Tuning a nanobody against an Alteromonadaceae toxin

The target is a toxin from Alteromonadaceae, possibly a single domain of it. The site combines a strand near its N-terminus with two helical stretches, where hydrophobic side chains lie among polar and charged ones.

Target sequence: MVTKFRVSKAAANDLYEIGVYTEEYWGKEQRNNYLDDLESRFIELANDANSALAIPRNDIKWGCFSSNVNKHMIVFRKFKYGIRIIRVLHQSMDIVRQLQ

Starting nanobody: QVQLVESGGGLVQPGGSLRLSCAASGFSSEIFPLLTLGWFRQAPGQGLEAVAAIRGFRLTTYYADSVKGRFTISRDNSKNTLYLQMNSLRAEDTAVYYCAADVLGRSVSSDRFEYWGQGTLVTVSS

The predicted pose of the binder on its target:
């Protein structure tokens, strides 16, 4: 059994927007590197071996966790297969409004 | 309602060529460019083998050693379509070929890929 991350539709859209923004300001190489960094963190979180990277966030929604990468916060839930990425939000965003 | 639909399979003689297509639906135009897309195949009595893969933004490709130089993977993000050009076909290329997709994945392991087509049969025979 391979521990996995799954990306929700909303999180996929977040990642698309991050990619477009990063490319516009810092170019394609930085976009690719940053998306690779986010994927690496998803893998780390899914493996549960790095539980210190996962902060419980029941203050947002019951059973949610967060993890910060650079200026973004990954919001995810844990499942038997691994994790499901719910959102990837810029730190300046209103988290409560974004997760309504 | 995500669907991946392969086409272009068929019977071909050794040394011949085929072009497989995979039409993706149910992905927004914003999500499709994020997808790592891949071709897998399964011959009778064999396990599933990764044939080729192509990442979305990075566009880096993977090819199995058995197909390098003969097969070319490509994608058209404006048409939500993945392609596999297969040249210099051999009997051992006979298999059902599956289109698969995953968000951001770098792995070519079949376990990583979330979305799968139903497959298209390629038969290479005299």

Residues are numbered sequentially along each chain, not by an antibody scheme. All structures and effects on binding here are a prediction model's estimates, and none has been measured.

In the starting model, the nanobody's CDR1 loop rests on the target's Ala12, Leu15 and Tyr16. CDR2 meets the helix carrying Asp36 and Glu39, while CDR3 reaches both helices and the strand. Each variant is compared with the working design, the best so far, which is initially the starting nanobody.

Arg112Tyr/Glu114Arg, in CDR3, ranks worse. The original Arg112 lies against the target's Phe5 and hydrogen-bonds to its backbone, while Glu114 touches the target's Arg6. The variant cannot be placed reliably. Repulsion between the new arginine and Arg6 is plausible, but the two mutations cannot be judged separately.

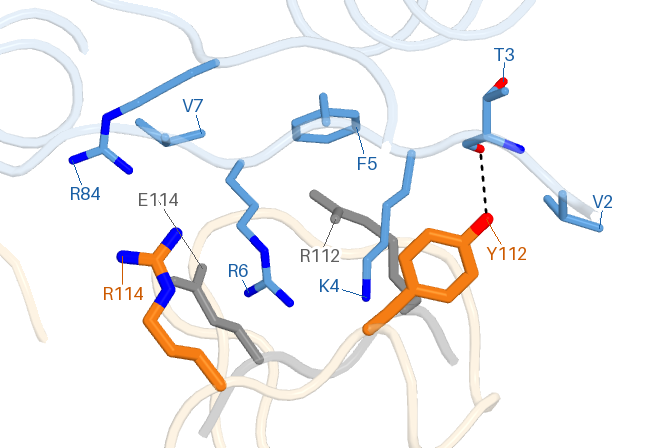
Arg112Tyr/Glu114Arg near the target's Lys4, Phe5 and Arg6, with old side chains gray, new ones orange and target residues blue. Throughout, dashed lines are the polar contacts of just the one model drawn; some don't hold up in repeat predictions, and the text doesn't count them.

Arg112Glu alone is expected to hurt. No dependable pose emerges, but glutamate cannot donate arginine's hydrogen bond to the target's Phe5 backbone, which may matter in this design. The target's nearby positive charges do not make an acid a better fit.

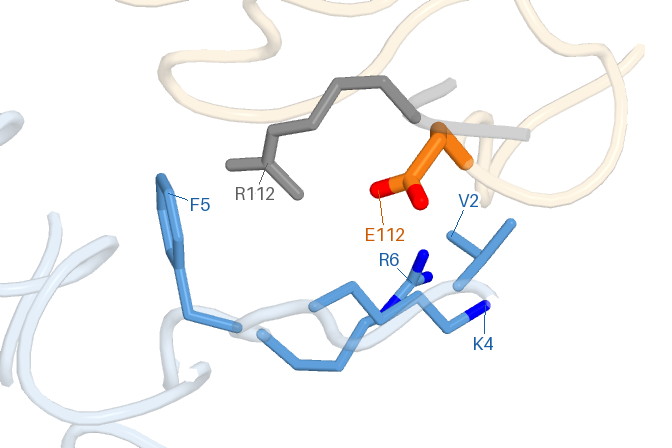
Arg112Glu beside the target's Val2, Lys4, Phe5 and Arg6.

With Ile31Leu/Phe113Leu, predicted affinity decreases. Ile31 in CDR1 sits against the target's Ala12, whereas Phe113 in CDR3 has no lasting target contact. The variant's placement is uncertain, and either altered packing or a change in loop support could be responsible.

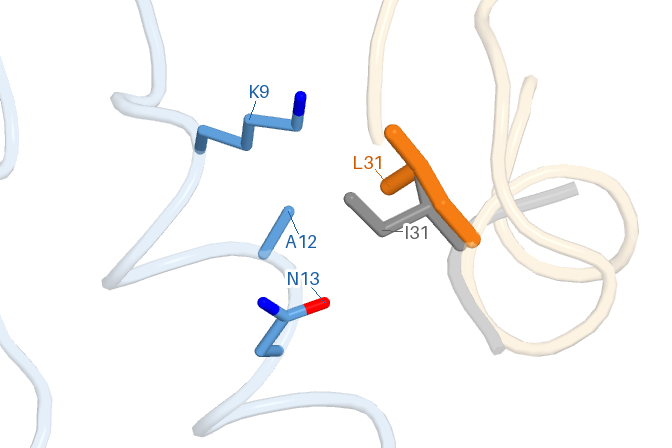
Ile31Leu with the target's Lys9, Ala12 and Asn13.

Gly105Ala is predicted to be harmless, ranking about the same. Both residues only graze the target's Glu39 from CDR3, so the added methyl seems to contribute little. The working design keeps glycine.

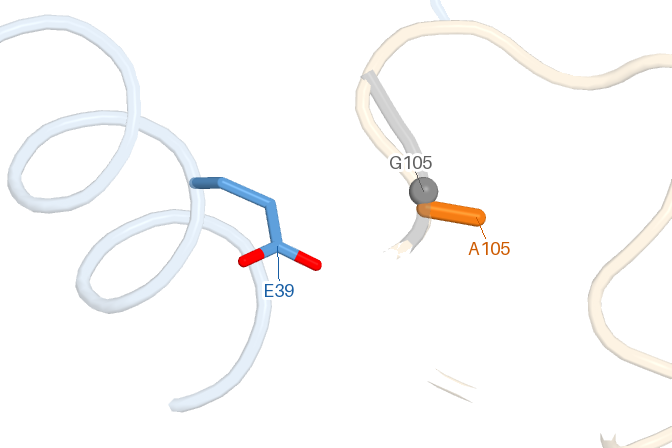
Gly105Ala next to the target's Glu39.

Phe57Val, in CDR2, makes the modelled interaction much stronger. Phenylalanine leans on the target's Arg31 and Leu35, with a backbone hydrogen bond to Arg31. Valine instead nestles against the target's Asn32 and Leu35, and the nanobody's Ile31 gains contact with the target's Asn13. A compact hydrophobic side chain may let the loops settle better. This variant becomes the working design.

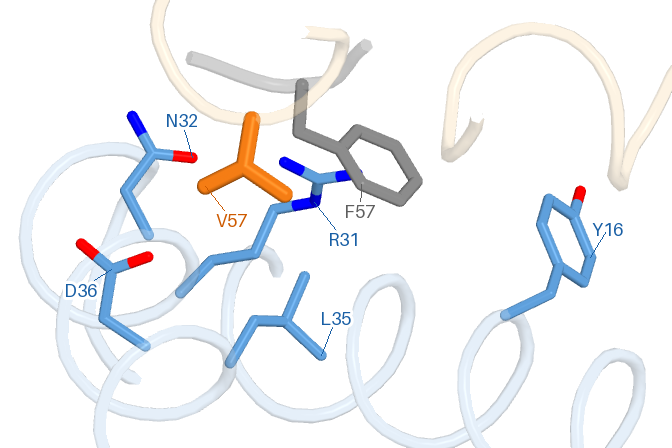
Phe57Val among the target's Arg31, Asn32, Leu35 and Asp36.

Ser28Lys, in CDR1, ranks far worse. Serine has no consistent contact with the target, and the variant has no trustworthy pose, so the contacts do not explain this result.

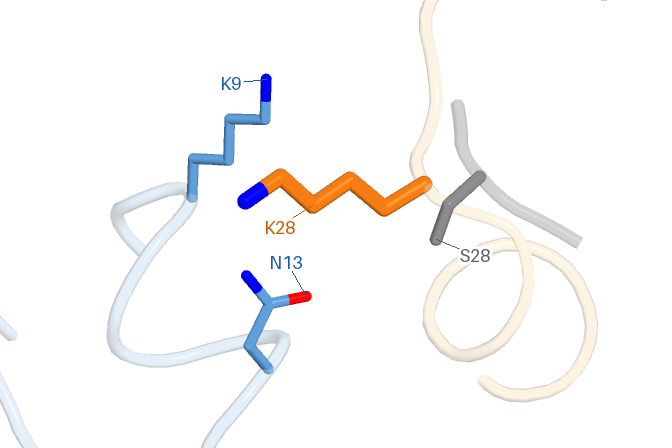
Ser28Lys, laid onto the earlier design's pose, near the target's Lys9 and Asn13.

Arg58His/Arg106Tyr is predicted to be harmful. In CDR2, Arg58 forms salt bridges with the target's Glu29 and Asp36; histidine offers a hydrogen bond to Asp36 instead. In CDR3, tyrosine at 106 gains packing against the target's Phe5 and Ile43 but loses the salt bridge to Glu39 and hydrogen bond to Ser40. The new contacts apparently do not repay the lost charge pairing along this acidic helix.

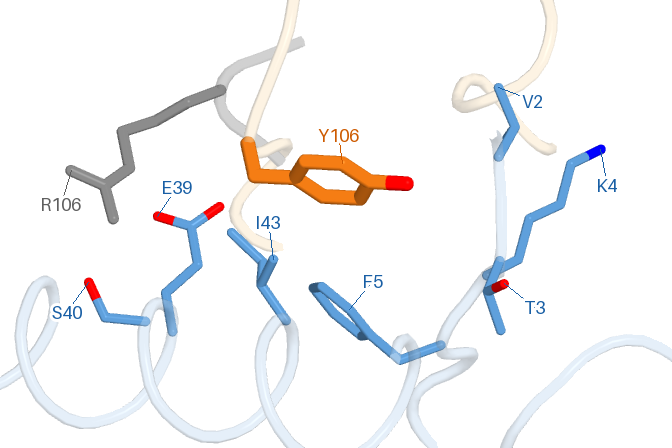
Arg106Tyr with the target's Phe5, Glu39, Ser40 and Ile43.

Leu34His sharply decreases predicted affinity. This CDR1 leucine fits against the target's Leu15 and Tyr16, a hydrophobic patch that probably suits a polar ring poorly. The histidine's own contacts cannot be assigned with confidence.

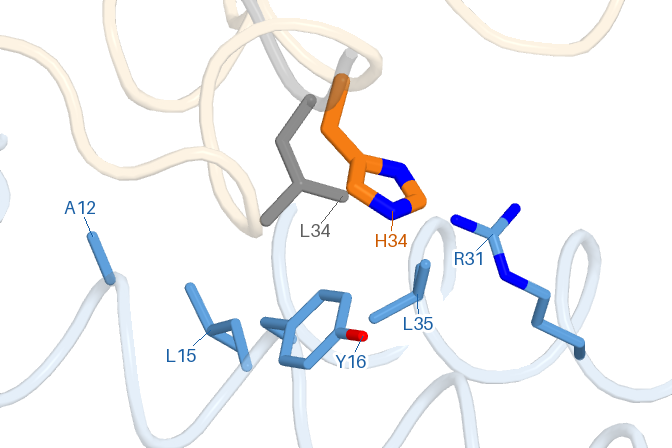
Leu34His, overlaid on the earlier design's pose, with the target's Ala12, Leu15 and Tyr16.

Leu34Val/Asp111Pro is expected to hurt badly, and leaves the binding geometry unresolved. Valine may be too short for leucine's patch. In CDR3, Asp111 touches the target's Val2 and makes a backbone hydrogen bond to Lys4, which rigid proline, lacking an amide hydrogen, could disrupt. Either mutation might account for the drop.

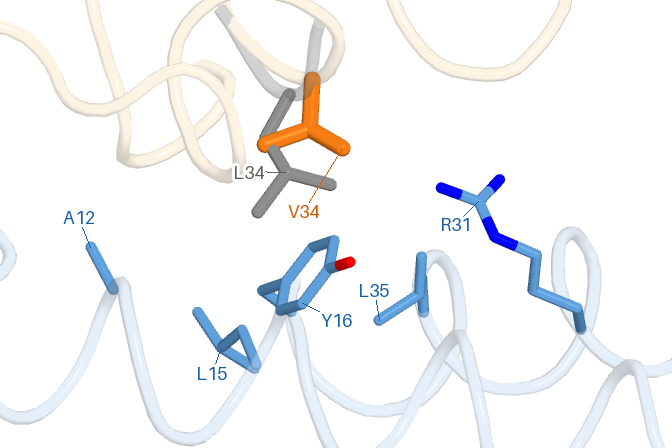
Leu34Val, placed on the earlier design's pose, beside the target's Ala12, Leu15 and Tyr16.

With Arg58Gln/Leu104Lys, the modelled interaction gets much weaker, and no clear pose remains. Glutamine lacks the charge behind Arg58's salt bridges. Lysine brings a charge to where CDR3's Leu104 contacts the target's Leu15, Glu39 and Phe42, a largely hydrophobic spot. Both changes could be costly.

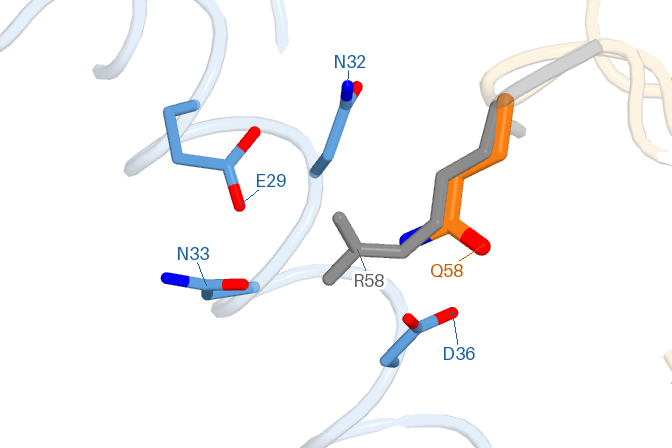
Arg58Gln, superimposed on the earlier design's pose, with the target's Glu29, Asn32, Asn33 and Asp36.

Leu34Trp ranks far worse and cannot be positioned with confidence. Tryptophan is hydrophobic but much bulkier than leucine. Together with the histidine and valine variants, this suggests that the target's Leu15 and Tyr16 favor leucine's size and shape as well as its nonpolar character.

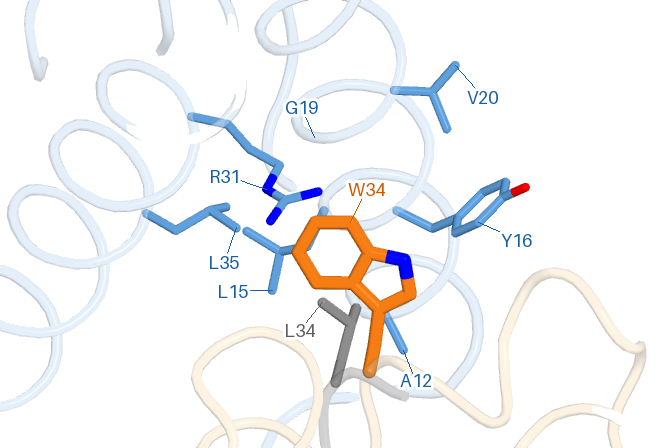
Leu34Trp among the target's Ala12, Leu15, Tyr16 and Leu35.

Arg58Asn/Arg112Glu is predicted to be very harmful. Its contacts are uncertain, but short, neutral asparagine cannot reproduce the salt bridges to the target's Glu29 and Asp36. Arg112Glu already ranks worse alone in the starting nanobody, so position 58 need not bear all the blame.

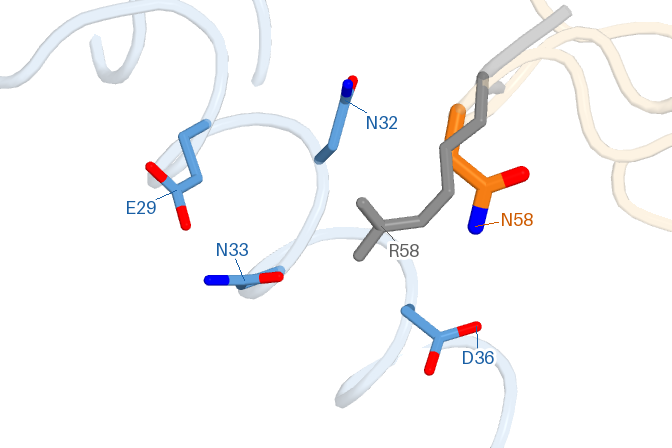
Arg58Asn near the target's Glu29, Asn32, Asn33 and Asp36.

With Glu30Arg/Asp102Val, predicted affinity increases greatly. Glu30 in CDR1 simply rests on the target's Tyr16. Arginine keeps that contact and adds a hydrogen bond to Asn13 and a salt bridge to Glu17, plausibly turning repulsion into attraction. In CDR3, position 102 goes from no stable contact to brushing the target's Arg6.

Elsewhere, the nanobody's Val103 and Leu104 gain packing against the target's Ala12 and Phe5, respectively, and Gly105 gains a backbone hydrogen bond to the target's Glu39. The nanobody's Ile31 loses touch with Asn13. Neither mutation can take sole credit, and both enter the working design.

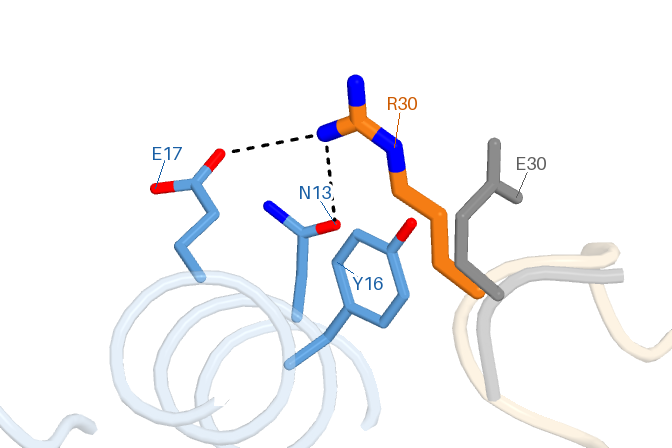
Glu30Arg with the target's Asn13, Tyr16 and Glu17.

Leu104Met/Arg112Tyr leaves predicted affinity about unchanged. Methionine retains contact with the target's Phe5 and Glu39 but loses Leu15 and Phe42, and the nanobody's Val103 and Arg106 also give up some contact. Arg112 by now makes only a backbone hydrogen bond to the target's Arg6. Tyrosine preserves it, lies against Val2 and Lys4, and hydrogen-bonds to the Thr3 backbone. Gains and losses may cancel, and the pair is not carried forward.

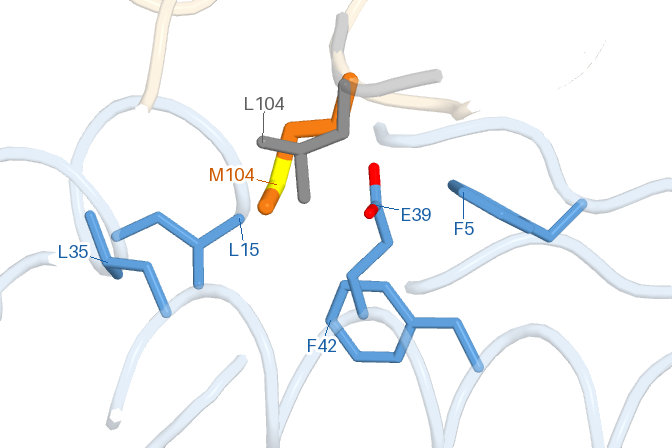
Leu104Met among the target's Phe5, Leu15, Glu39 and Phe42.

Gly105Arg/Arg112Leu weakens the modelled interaction. Arginine replaces glycine's backbone hydrogen bond to the target's Glu39 with a salt bridge, while leucine loses the bond to Arg6 and only skims Lys4. The nanobody's Arg106 also loses its salt bridge to the target's Asp36, and Val103 and Leu104 lose some packing, suggesting that CDR3 sits less well overall.

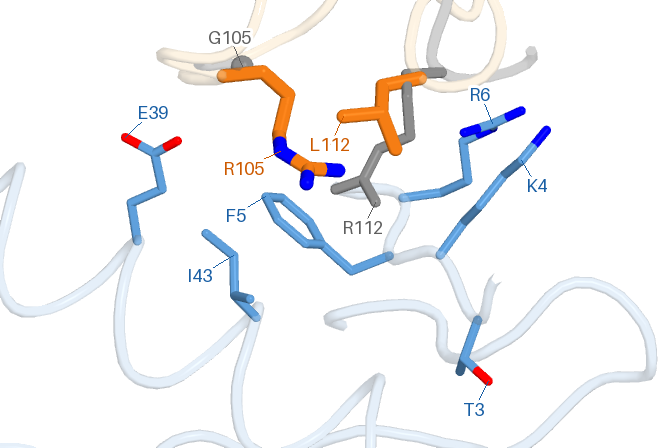
Gly105Arg/Arg112Leu with the target's Lys4, Phe5, Arg6 and Glu39.

Arg30Leu is expected to hurt greatly. The variant has no reliable pose, and leucine cannot supply arginine's polar links to the target's Asn13 and Glu17. This supports an important role for Arg30, though it leaves the contribution of the nanobody's Val102 open.

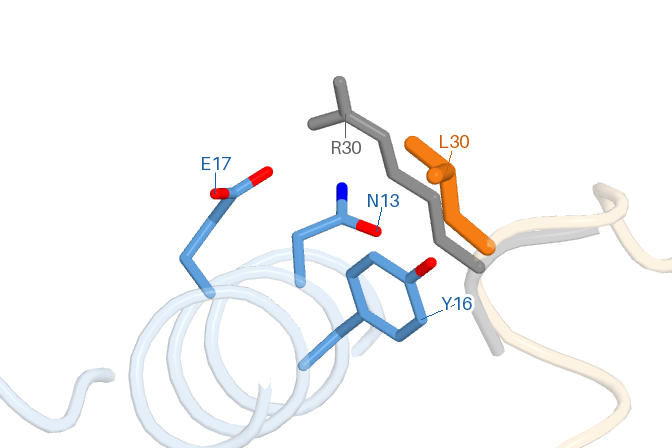
Arg30Leu beside the target's Asn13, Tyr16 and Glu17.

Val57His/Val103Met ranks far worse. Histidine keeps valine's packing and adds hydrogen bonds to the target's Arg31, Asn32 and Asp36, while methionine still touches the target's Val7 and Ala12. The nanobody's Arg106 loses its salt bridge to Asp36, but the contacts do not readily explain so large a fall.

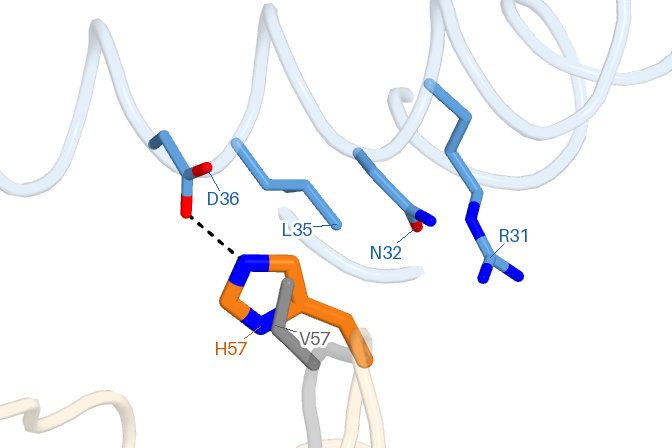
Val57His with the target's Arg31, Asn32, Leu35 and Asp36.

The best design overall is Glu30Arg/Phe57Val/Asp102Val, which ranks far better than the start and has a confidently predicted interface.

Final sequence: QVQLVESGGGLVQPGGSLRLSCAASGFSSRIFPLLTLGWFRQAPGQGLEAVAAIRGVRLTTYYADSVKGRFTISRDNSKNTLYLQMNSLRAEDTAVYYCAAVVLGRSVSSDRFEYWGQGTLVTVSS

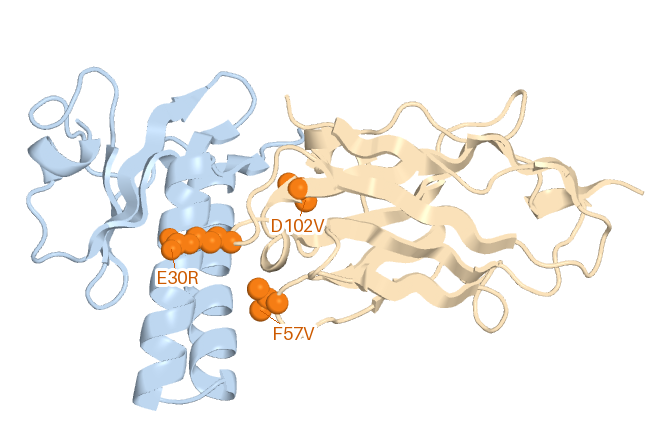
The final complex, with the target pale blue, the nanobody pale orange and the side chains changed by Glu30Arg/Phe57Val/Asp102Val as orange spheres.

The predictions favor a binder that meets this target's acidic residues with arginines. In the final model, the nanobody's Arg30 pairs with the target's Glu17, Arg58 with Glu29 and Asp36, and both Arg55 and Arg106 with Asp36 and Glu39. They also favor hydrophobic side chains of modest size: leucine at 34 against the target's Leu15 and Tyr16, and valine at 57 against Asn32 and Leu35. The nanobody's Ile31, Val103 and Leu104 complete that packing, and Val102 is favored in combination with Arg30.

Along the target's strand, the favored design makes backbone hydrogen bonds from positions 111 and 112 and pairs Glu114 with the target's Arg6. Position 105 appears best kept small. Single changes to avoid are lysine at 28, leucine at 30, histidine or tryptophan at 34, phenylalanine at 57 and glutamate at 112. With less certainty, the paired variants also argue against removing the arginines at 58 and 106, adding charge at 104 or placing proline at 111.